# Antibody side chains against the Smoothened FZ domain

The target is the FZ domain of human Smoothened, a signal transducer in the Hedgehog pathway. The site combines helices carrying hydrophobic and charged side chains with loops that hold several aspartates.

Target sequence: GRAAPCEPLRYNVCLGSVLPYGATSTLLAGDSDSQEEAHGKLVLWSGLRNAPRCWAVIQPLLCAVYMPKCENDRVELPSRTLCQATRGPCAIVERERGWPDFLRCTPDRFPEGCTNE

Starting antibody Fv: VH: EVQLLESGGGLVQPGGSLRLSCAASGFTIDLDYISWVRQAPGKGLEWVSSILGVINIKYYADSVKGRFTISRDNSKNTLYLQMNSLRAEDTAVYYCAREDLLFGARGPQSIVWGQGTTVTVSS VL: QAVLTQPASLSASPGASASLTCTLRSGIRVDYKAIYWYQQKPGSPPQYLLRYHSDSEKQQGSGVPSRFSGSKDASANAGILLISGLQSEDEADYYCMIKKKGKKVFGGGTKLTVL

Backbone model:
């Protein structure tokens, strides 16, 4: 994990799935500084419902970035495998607007060898 | 081209009211994080109020809470600042500023400021 | 007491570098904050320069030369704006900003003089 200010979840559902933990951090979601801001950004991604192959694979990545598990002042980082799995099916994202910097599959944000559900 | 144009400034007496407008072009105002920021003569920047687009959350500085109301009219693509119970210390140039929530990591249009409108609160 | 503290003024020679600091109040860790920087020339609105969170999470504003860069000094709990190769047109007021609990907080500004 990465050092982060953990806070109790204000939203216990991410894109239709109930989260199995009670605390999160906004540290991974770009410059978001509140769960309300992170949630608002997350909701905007729902436009990808019109690209169902992308939508099916991107949801775990979005949830791990916008509403990650946080415990003992450490936030869990999603794996690079999870990040890379979205690039093919979600090529439309890069073509139309480009990926936000915090969603590019860099080694410091998306480590290898971790299993993230 | 993304642009913001403020209007509605003027001279008003203490205790009076004024409504500022921020007309947006080149983007839709309902999807963004848009703020009012003011600057008193010879002073620095002071954040006043913001609206977080799609979920319609509004924030206010303690100095204006209860007196100012931020709102928007999506049909006119315009943000408003209703200012009531005005005081001399509210005298400033008022700017609106926009931040693209979704894809703000790329491109020159991620954060844009308007030209400002001047409010003078004086007897 | 102030959430963000900037020195009121700074002077530097043309061609030199200027390092503008933005110190966060005790209790707010710079490691957790994206630091936004704005330039304002006399008679003009502020203009966005850049945002720095980390080397992998940063953004240069439109038309802003690469000689402007952001960084952090964790031991000083501060954001830093570095301007290298100073030119006369860099003479301006510079503001830092952070988001805090959904609100925005500006520093007091630094007047940069290029002599």

Numbering runs sequentially along each chain, and residues without a chain label belong to the target. Every structure and binding effect here is computed, not measured. Each design is compared with the parent sequence, meaning the best one so far.

## Heavy-chain positions at the margins

Q: What follows from heavy-chain D30→G, K58→I and D100→L together? Heavy-chain D100 grazes target R97, while the other two have no lasting contact.

A: The design is predicted to bind slightly better and becomes the parent sequence. None of the new residues engages the target steadily, so their contacts do not explain the gain.

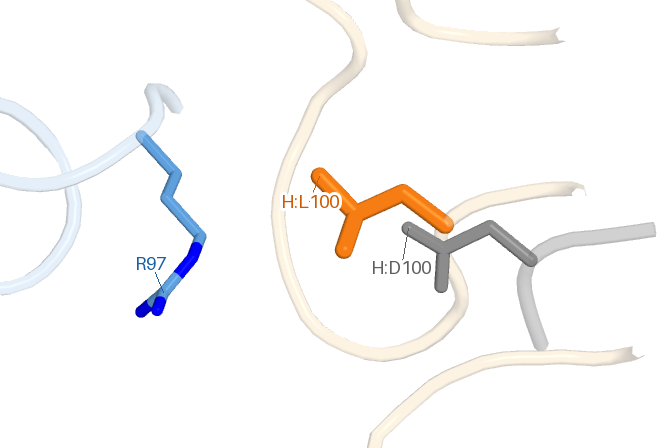
Heavy-chain D100→L beside target R97, with the old side chain gray, the new one orange and the target blue. The close-ups each come from a single predicted structure, whose polar contacts are dashed; the discussion ignores those that don't recur across predictions.

Q: Heavy-chain G30 has no regular partner on the target. What does the reversal G30→D do?

A: Predicted binding is unchanged, and the parent sequence stays. The aspartate finds no partner either, suggesting that the earlier gain owed little to this position.

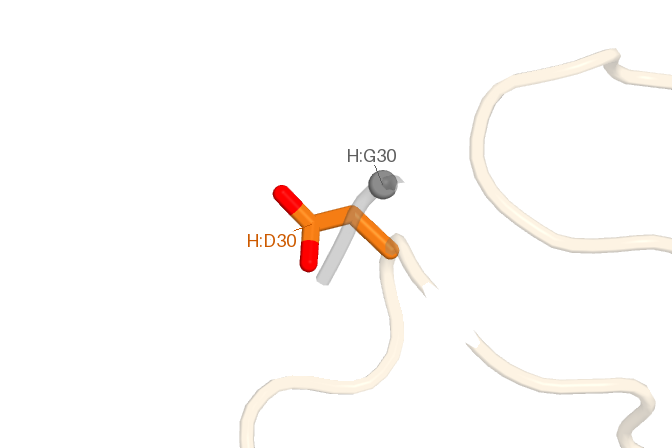
Heavy-chain G30→D, with no target residue near enough to draw.

## Light-chain loops and their heavy-chain partners

Q: Heavy-chain I57 rests on target E36, and light-chain Y32 lies against target A4, P5 and L27. How do heavy-chain I57→V and light-chain Y32→H fare?

A: Predicted binding is greatly reduced, and neither is kept. The valine still reaches E36, but the histidine has no stable contact. The smaller, more polar ring may cover this nonpolar patch poorly, though the two changes are not separated.

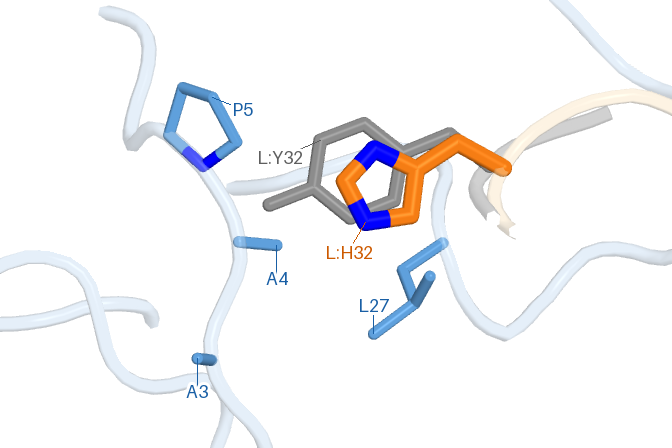
Light-chain Y32→H with target A3, A4, P5 and L27.

Q: Salt bridges join heavy-chain R106 to target E94, light-chain E57 to target R109, and light-chain K99 to target D31 and E37. What happens with heavy-chain R106→T plus light-chain E57→H and K99→R?

A: This design is predicted to bind far worse and is dropped. The antibody cannot be placed reliably, so its contacts are unknown. Removing charges that complement the target is a plausible cause, but no single change can be blamed.

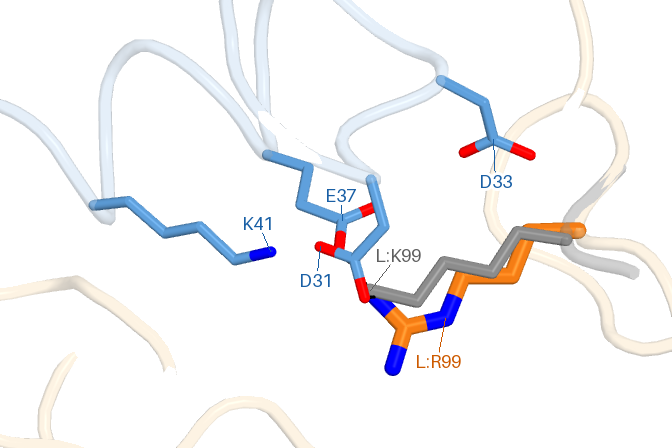
Light-chain K99→R with target D31, D33, E37 and K41.

Q: Heavy-chain R106 touches target E94 and G98, while light-chain Y32 covers target A4, P5 and L27. What about heavy-chain R106→K with light-chain Y32→H?

A: The pair is predicted to be deleterious, so the parent sequence stands. The lysine lies against R97 and G98, with a backbone hydrogen bond to R97. The histidine bonds to the A3 backbone and touches A4 and L27, but misses P5. Both histidine designs fall behind, which suggests that tyrosine suits this patch better.

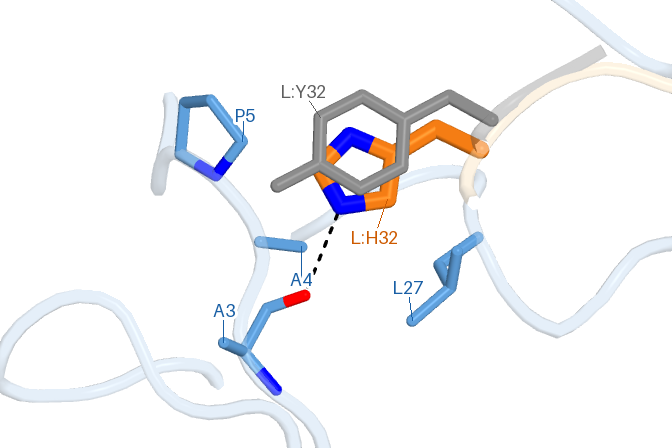
Light-chain Y32→H beside target A3, A4, P5 and L27.

## The acidic loop and its neighboring helix

Q: Heavy-chain E99 sits near the like-charged target D31, which light-chain A34 brushes. What results from heavy-chain E99→Q and light-chain A34→T?

A: Predicted binding is improved, and both changes enter the parent sequence. The glutamine hydrogen-bonds to D31, while the threonine only skims G30 and D31. The salt bridge from light-chain R51 to target D101 disappears. Replacing an acid with a neutral amide probably relieves repulsion, although the threonine may contribute too.

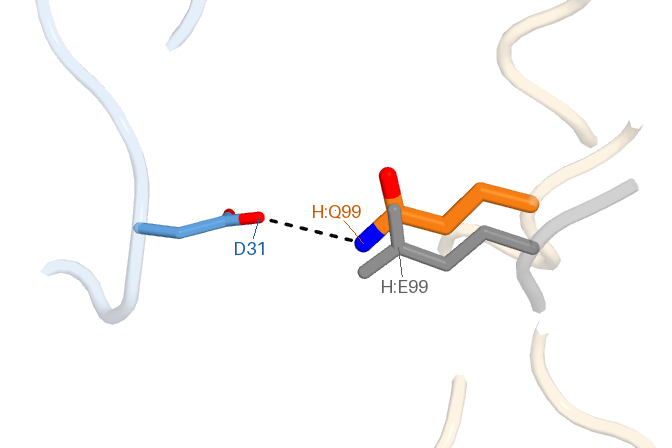
Heavy-chain E99→Q with target D31.

Q: Heavy-chain L52, in CDR-H2, leans on target E37. Does L52→I matter?

A: It is predicted to be neutral and is not retained. Isoleucine meets E37 as well, so a similarly sized hydrophobic residue seems to serve despite its different branching.

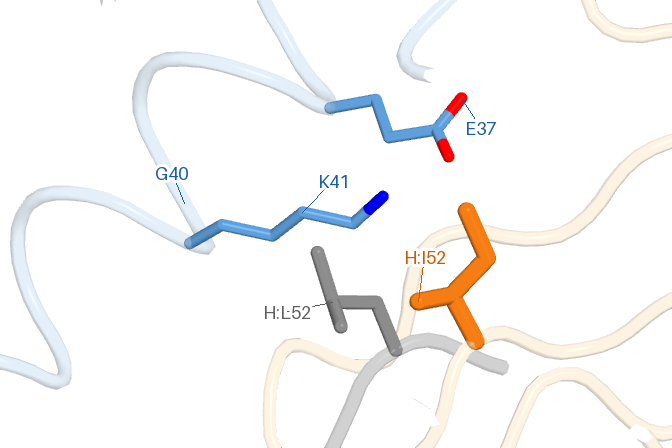
Heavy-chain L52→I with target E37, G40 and K41.

Q: In the same loop, heavy-chain I55 sits over target G40. What does I55→S do?

A: Predicted binding is about the same, and the parent sequence keeps isoleucine. Serine hardly reaches G40, suggesting that bulk here is dispensable. The hydrogen bond from heavy-chain Q99 to target D31 also vanishes, hinting that it matters less than removing the acid.

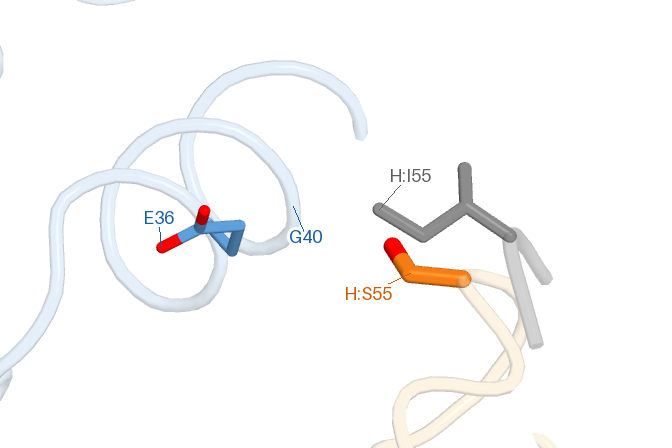
Heavy-chain I55→S with target E36 and G40.

## CDR-H3 and the hydrophobic surface

Q: Heavy-chain L52 contacts target E37, and heavy-chain L102 nestles against target L44 and W45. How does a design with both L52→T and L102→Y fare?

A: It is predicted to bind much worse and is discarded. No dependable arrangement of the complex emerges. Tyrosine may be too large or polar for the leucine's place, or threonine may weaken packing on the helix; the pair cannot distinguish these explanations.

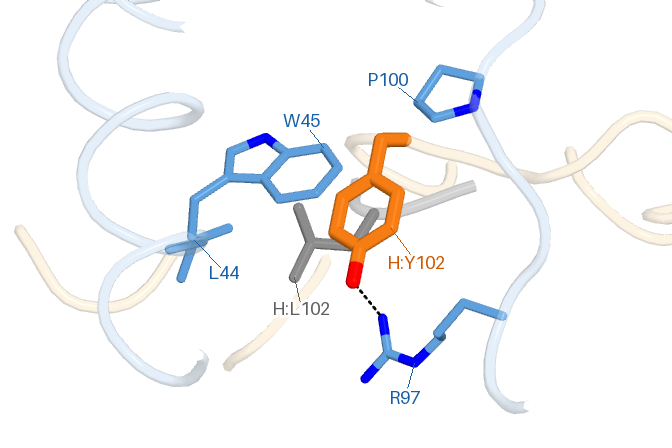
Heavy-chain L102→Y with target L44, W45, R97 and P100.

Q: The ring of heavy-chain F103 lies against target P100 and F102. What is the effect of F103→P?

A: The change is predicted to be beneficial and joins the parent sequence. Proline only grazes P100, so direct contact does not explain the gain. Its restricted backbone may favor a CDR-H3 shape that positions neighboring residues well.

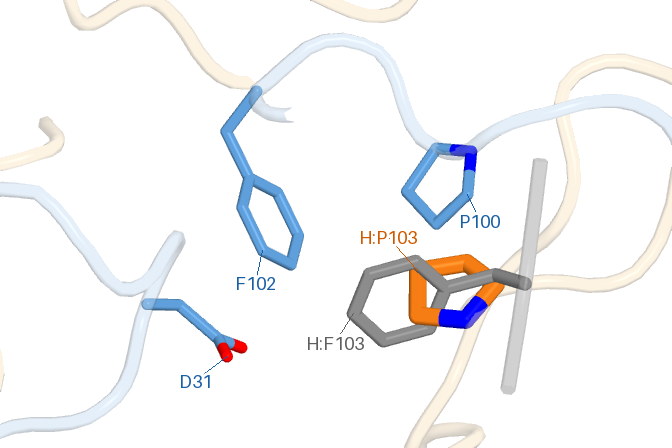
Heavy-chain F103→P with target D31, P100 and F102.

## Contacts around target E94 and E36

Q: Heavy-chain R106 forms a salt bridge with target E94 and hydrogen-bonds to the backbone of E94, R95 and R97. Light-chain H53 brushes target L27, and light-chain K104 has no persistent contact. What follows from heavy-chain R106→K with light-chain H53→K and K104→E?

A: Together they are predicted to be neutral, and none is carried forward. Heavy-chain K106 keeps the bonds to the E94 and R97 backbone but lacks the salt bridge. Light-chain K53 bonds to the backbone of L27 and G30, while light-chain E104 remains unengaged. Gains and losses may offset one another.

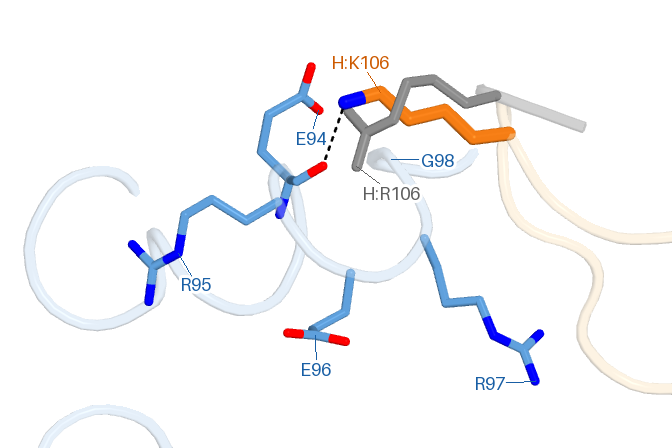
Heavy-chain R106→K with target E94, R95, R97 and G98.

Q: What does heavy-chain R106→K do alone, starting from the same contacts with target E94, R95 and R97?

A: Predicted binding is unchanged, and arginine stays. Lysine preserves the salt bridge and the bonds to the E94 and R97 backbone. Either long, positive side chain appears adequate, which points toward light-chain Y32→H as the liability in their earlier pairing, albeit in a different parent sequence.

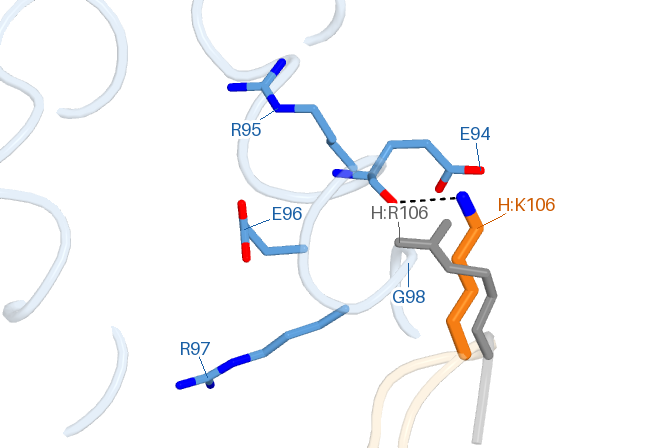
Heavy-chain R106→K beside target E94 through G98.

Q: Heavy-chain I57 presses against target E36. How does I57→T compare?

A: It is predicted to bind about as well and is not adopted. Threonine loses steady contact, while heavy-chain I55 shifts from G40 to E36 and may compensate.

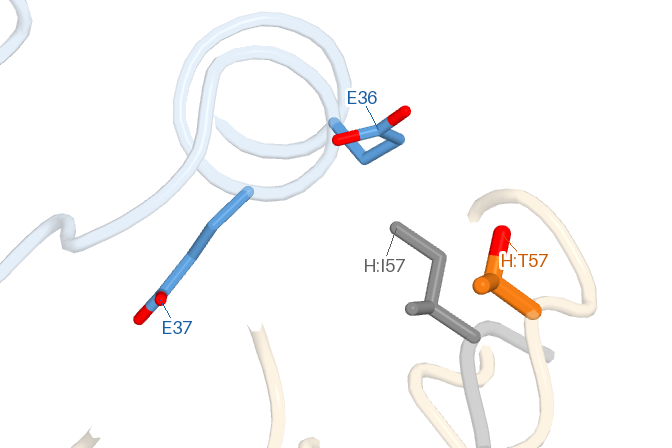
Heavy-chain I57→T with target E36 and E37.

Q: Heavy-chain L52 touches target E37, and heavy-chain R106 holds target E94, R95 and R97. What if L52→I and R106→K are combined?

A: The combination is predicted to be neutral, leaving the parent sequence in place. Isoleucine spans E36 and E37, and lysine bonds to the E94 and R97 backbone. Both preserve the original chemical character, which probably explains the tolerance.

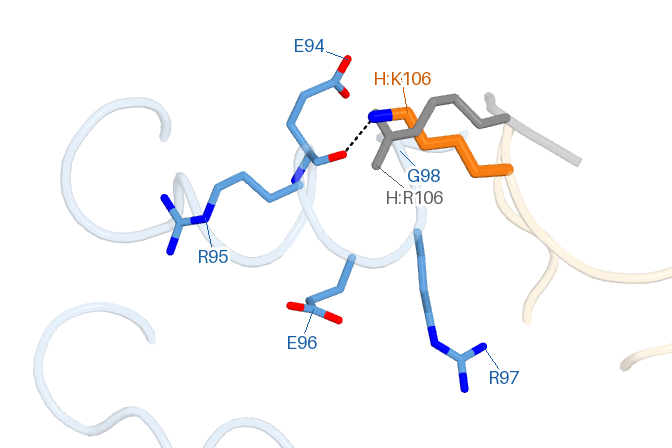
Heavy-chain R106→K near target E94, R95 and R97.

## The CDR-H3 backbone

Q: Heavy-chain G30 has no steady partner, heavy-chain P103 skims target P100, and heavy-chain A105 pairs backbone to backbone with target R97, G98 and W99. What do G30→D, P103→F and A105→G do together?

A: Predicted binding is sharply reduced, and the changes are set aside. The aspartate remains unengaged, and phenylalanine reaches W45, V93 and R97. Glycine keeps only the bond to W99, and heavy-chain R106 loses its salt bridge and hydrogen bond to E94. Removing proline and adding glycine may loosen the loop. This fits the earlier benefit of proline, though glycine's share is not isolated.

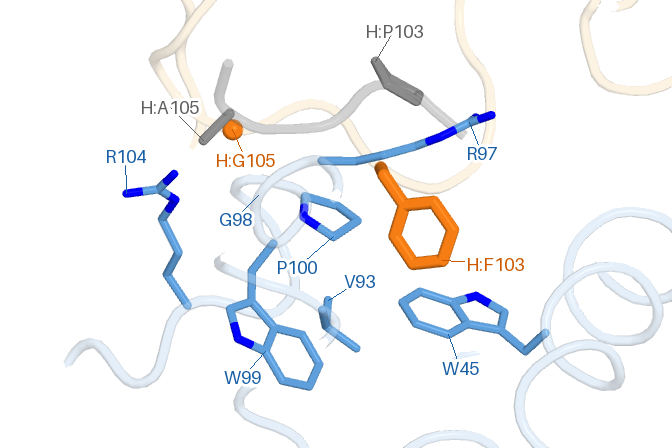
Heavy-chain A105→G and P103→F with target W45, V93, R97, G98, W99 and P100.

## The whole interface

The best design carries heavy-chain D30→G, K58→I, E99→Q, D100→L and F103→P, plus light-chain A34→T. It is predicted to bind far better than the start, with a confidently modelled interface.

Its sequence: VH: EVQLLESGGGLVQPGGSLRLSCAASGFTIGLDYISWVRQAPGKGLEWVSSILGVINIIYYADSVKGRFTISRDNSKNTLYLQMNSLRAEDTAVYYCARQLLLPGARGPQSIVWGQGTTVTVSS VL: QAVLTQPASLSASPGASASLTCTLRSGIRVDYKTIYWYQQKPGSPPQYLLRYHSDSEKQQGSGVPSRFSGSKDASANAGILLISGLQSEDEADYYCMIKKKGKKVFGGGTKLTVL

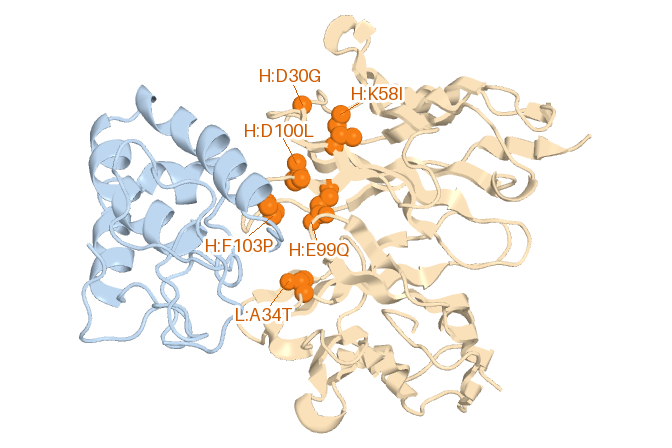
The final complex, with the target pale blue, the binder pale orange and side chains that differ from the start as orange spheres.

The predictions favor hydrophobic cover for target L44 and W45, supplied by heavy-chain L102, with heavy-chain V54 and L101 also on L44. They favor proline at heavy-chain 103, and retaining heavy-chain A105, whose backbone pairs with target R97 through W99. Heavy-chain 106 accepts arginine or lysine near target E94, and light-chain Y32 appears to suit the patch of target A3, A4, P5 and L27.

Around target D31, D33 and E37, the favored partners are neutral hydrogen-bond donors and positive charges: heavy-chain Q99 and light-chain Y36, K33 and K99. Light-chain R51 and E57 complement target D101 and R109, respectively. Heavy-chain 55 and 57 each tolerate a smaller polar residue.

The predictions argue against an acid facing target D31, histidine at light-chain 32 and a more flexible CDR-H3. They also disfavor altering several salt-bridging residues at once, or pairing heavy-chain T52 with Y102. These cautions rest mostly on combined changes, so each residue's own cost remains uncertain.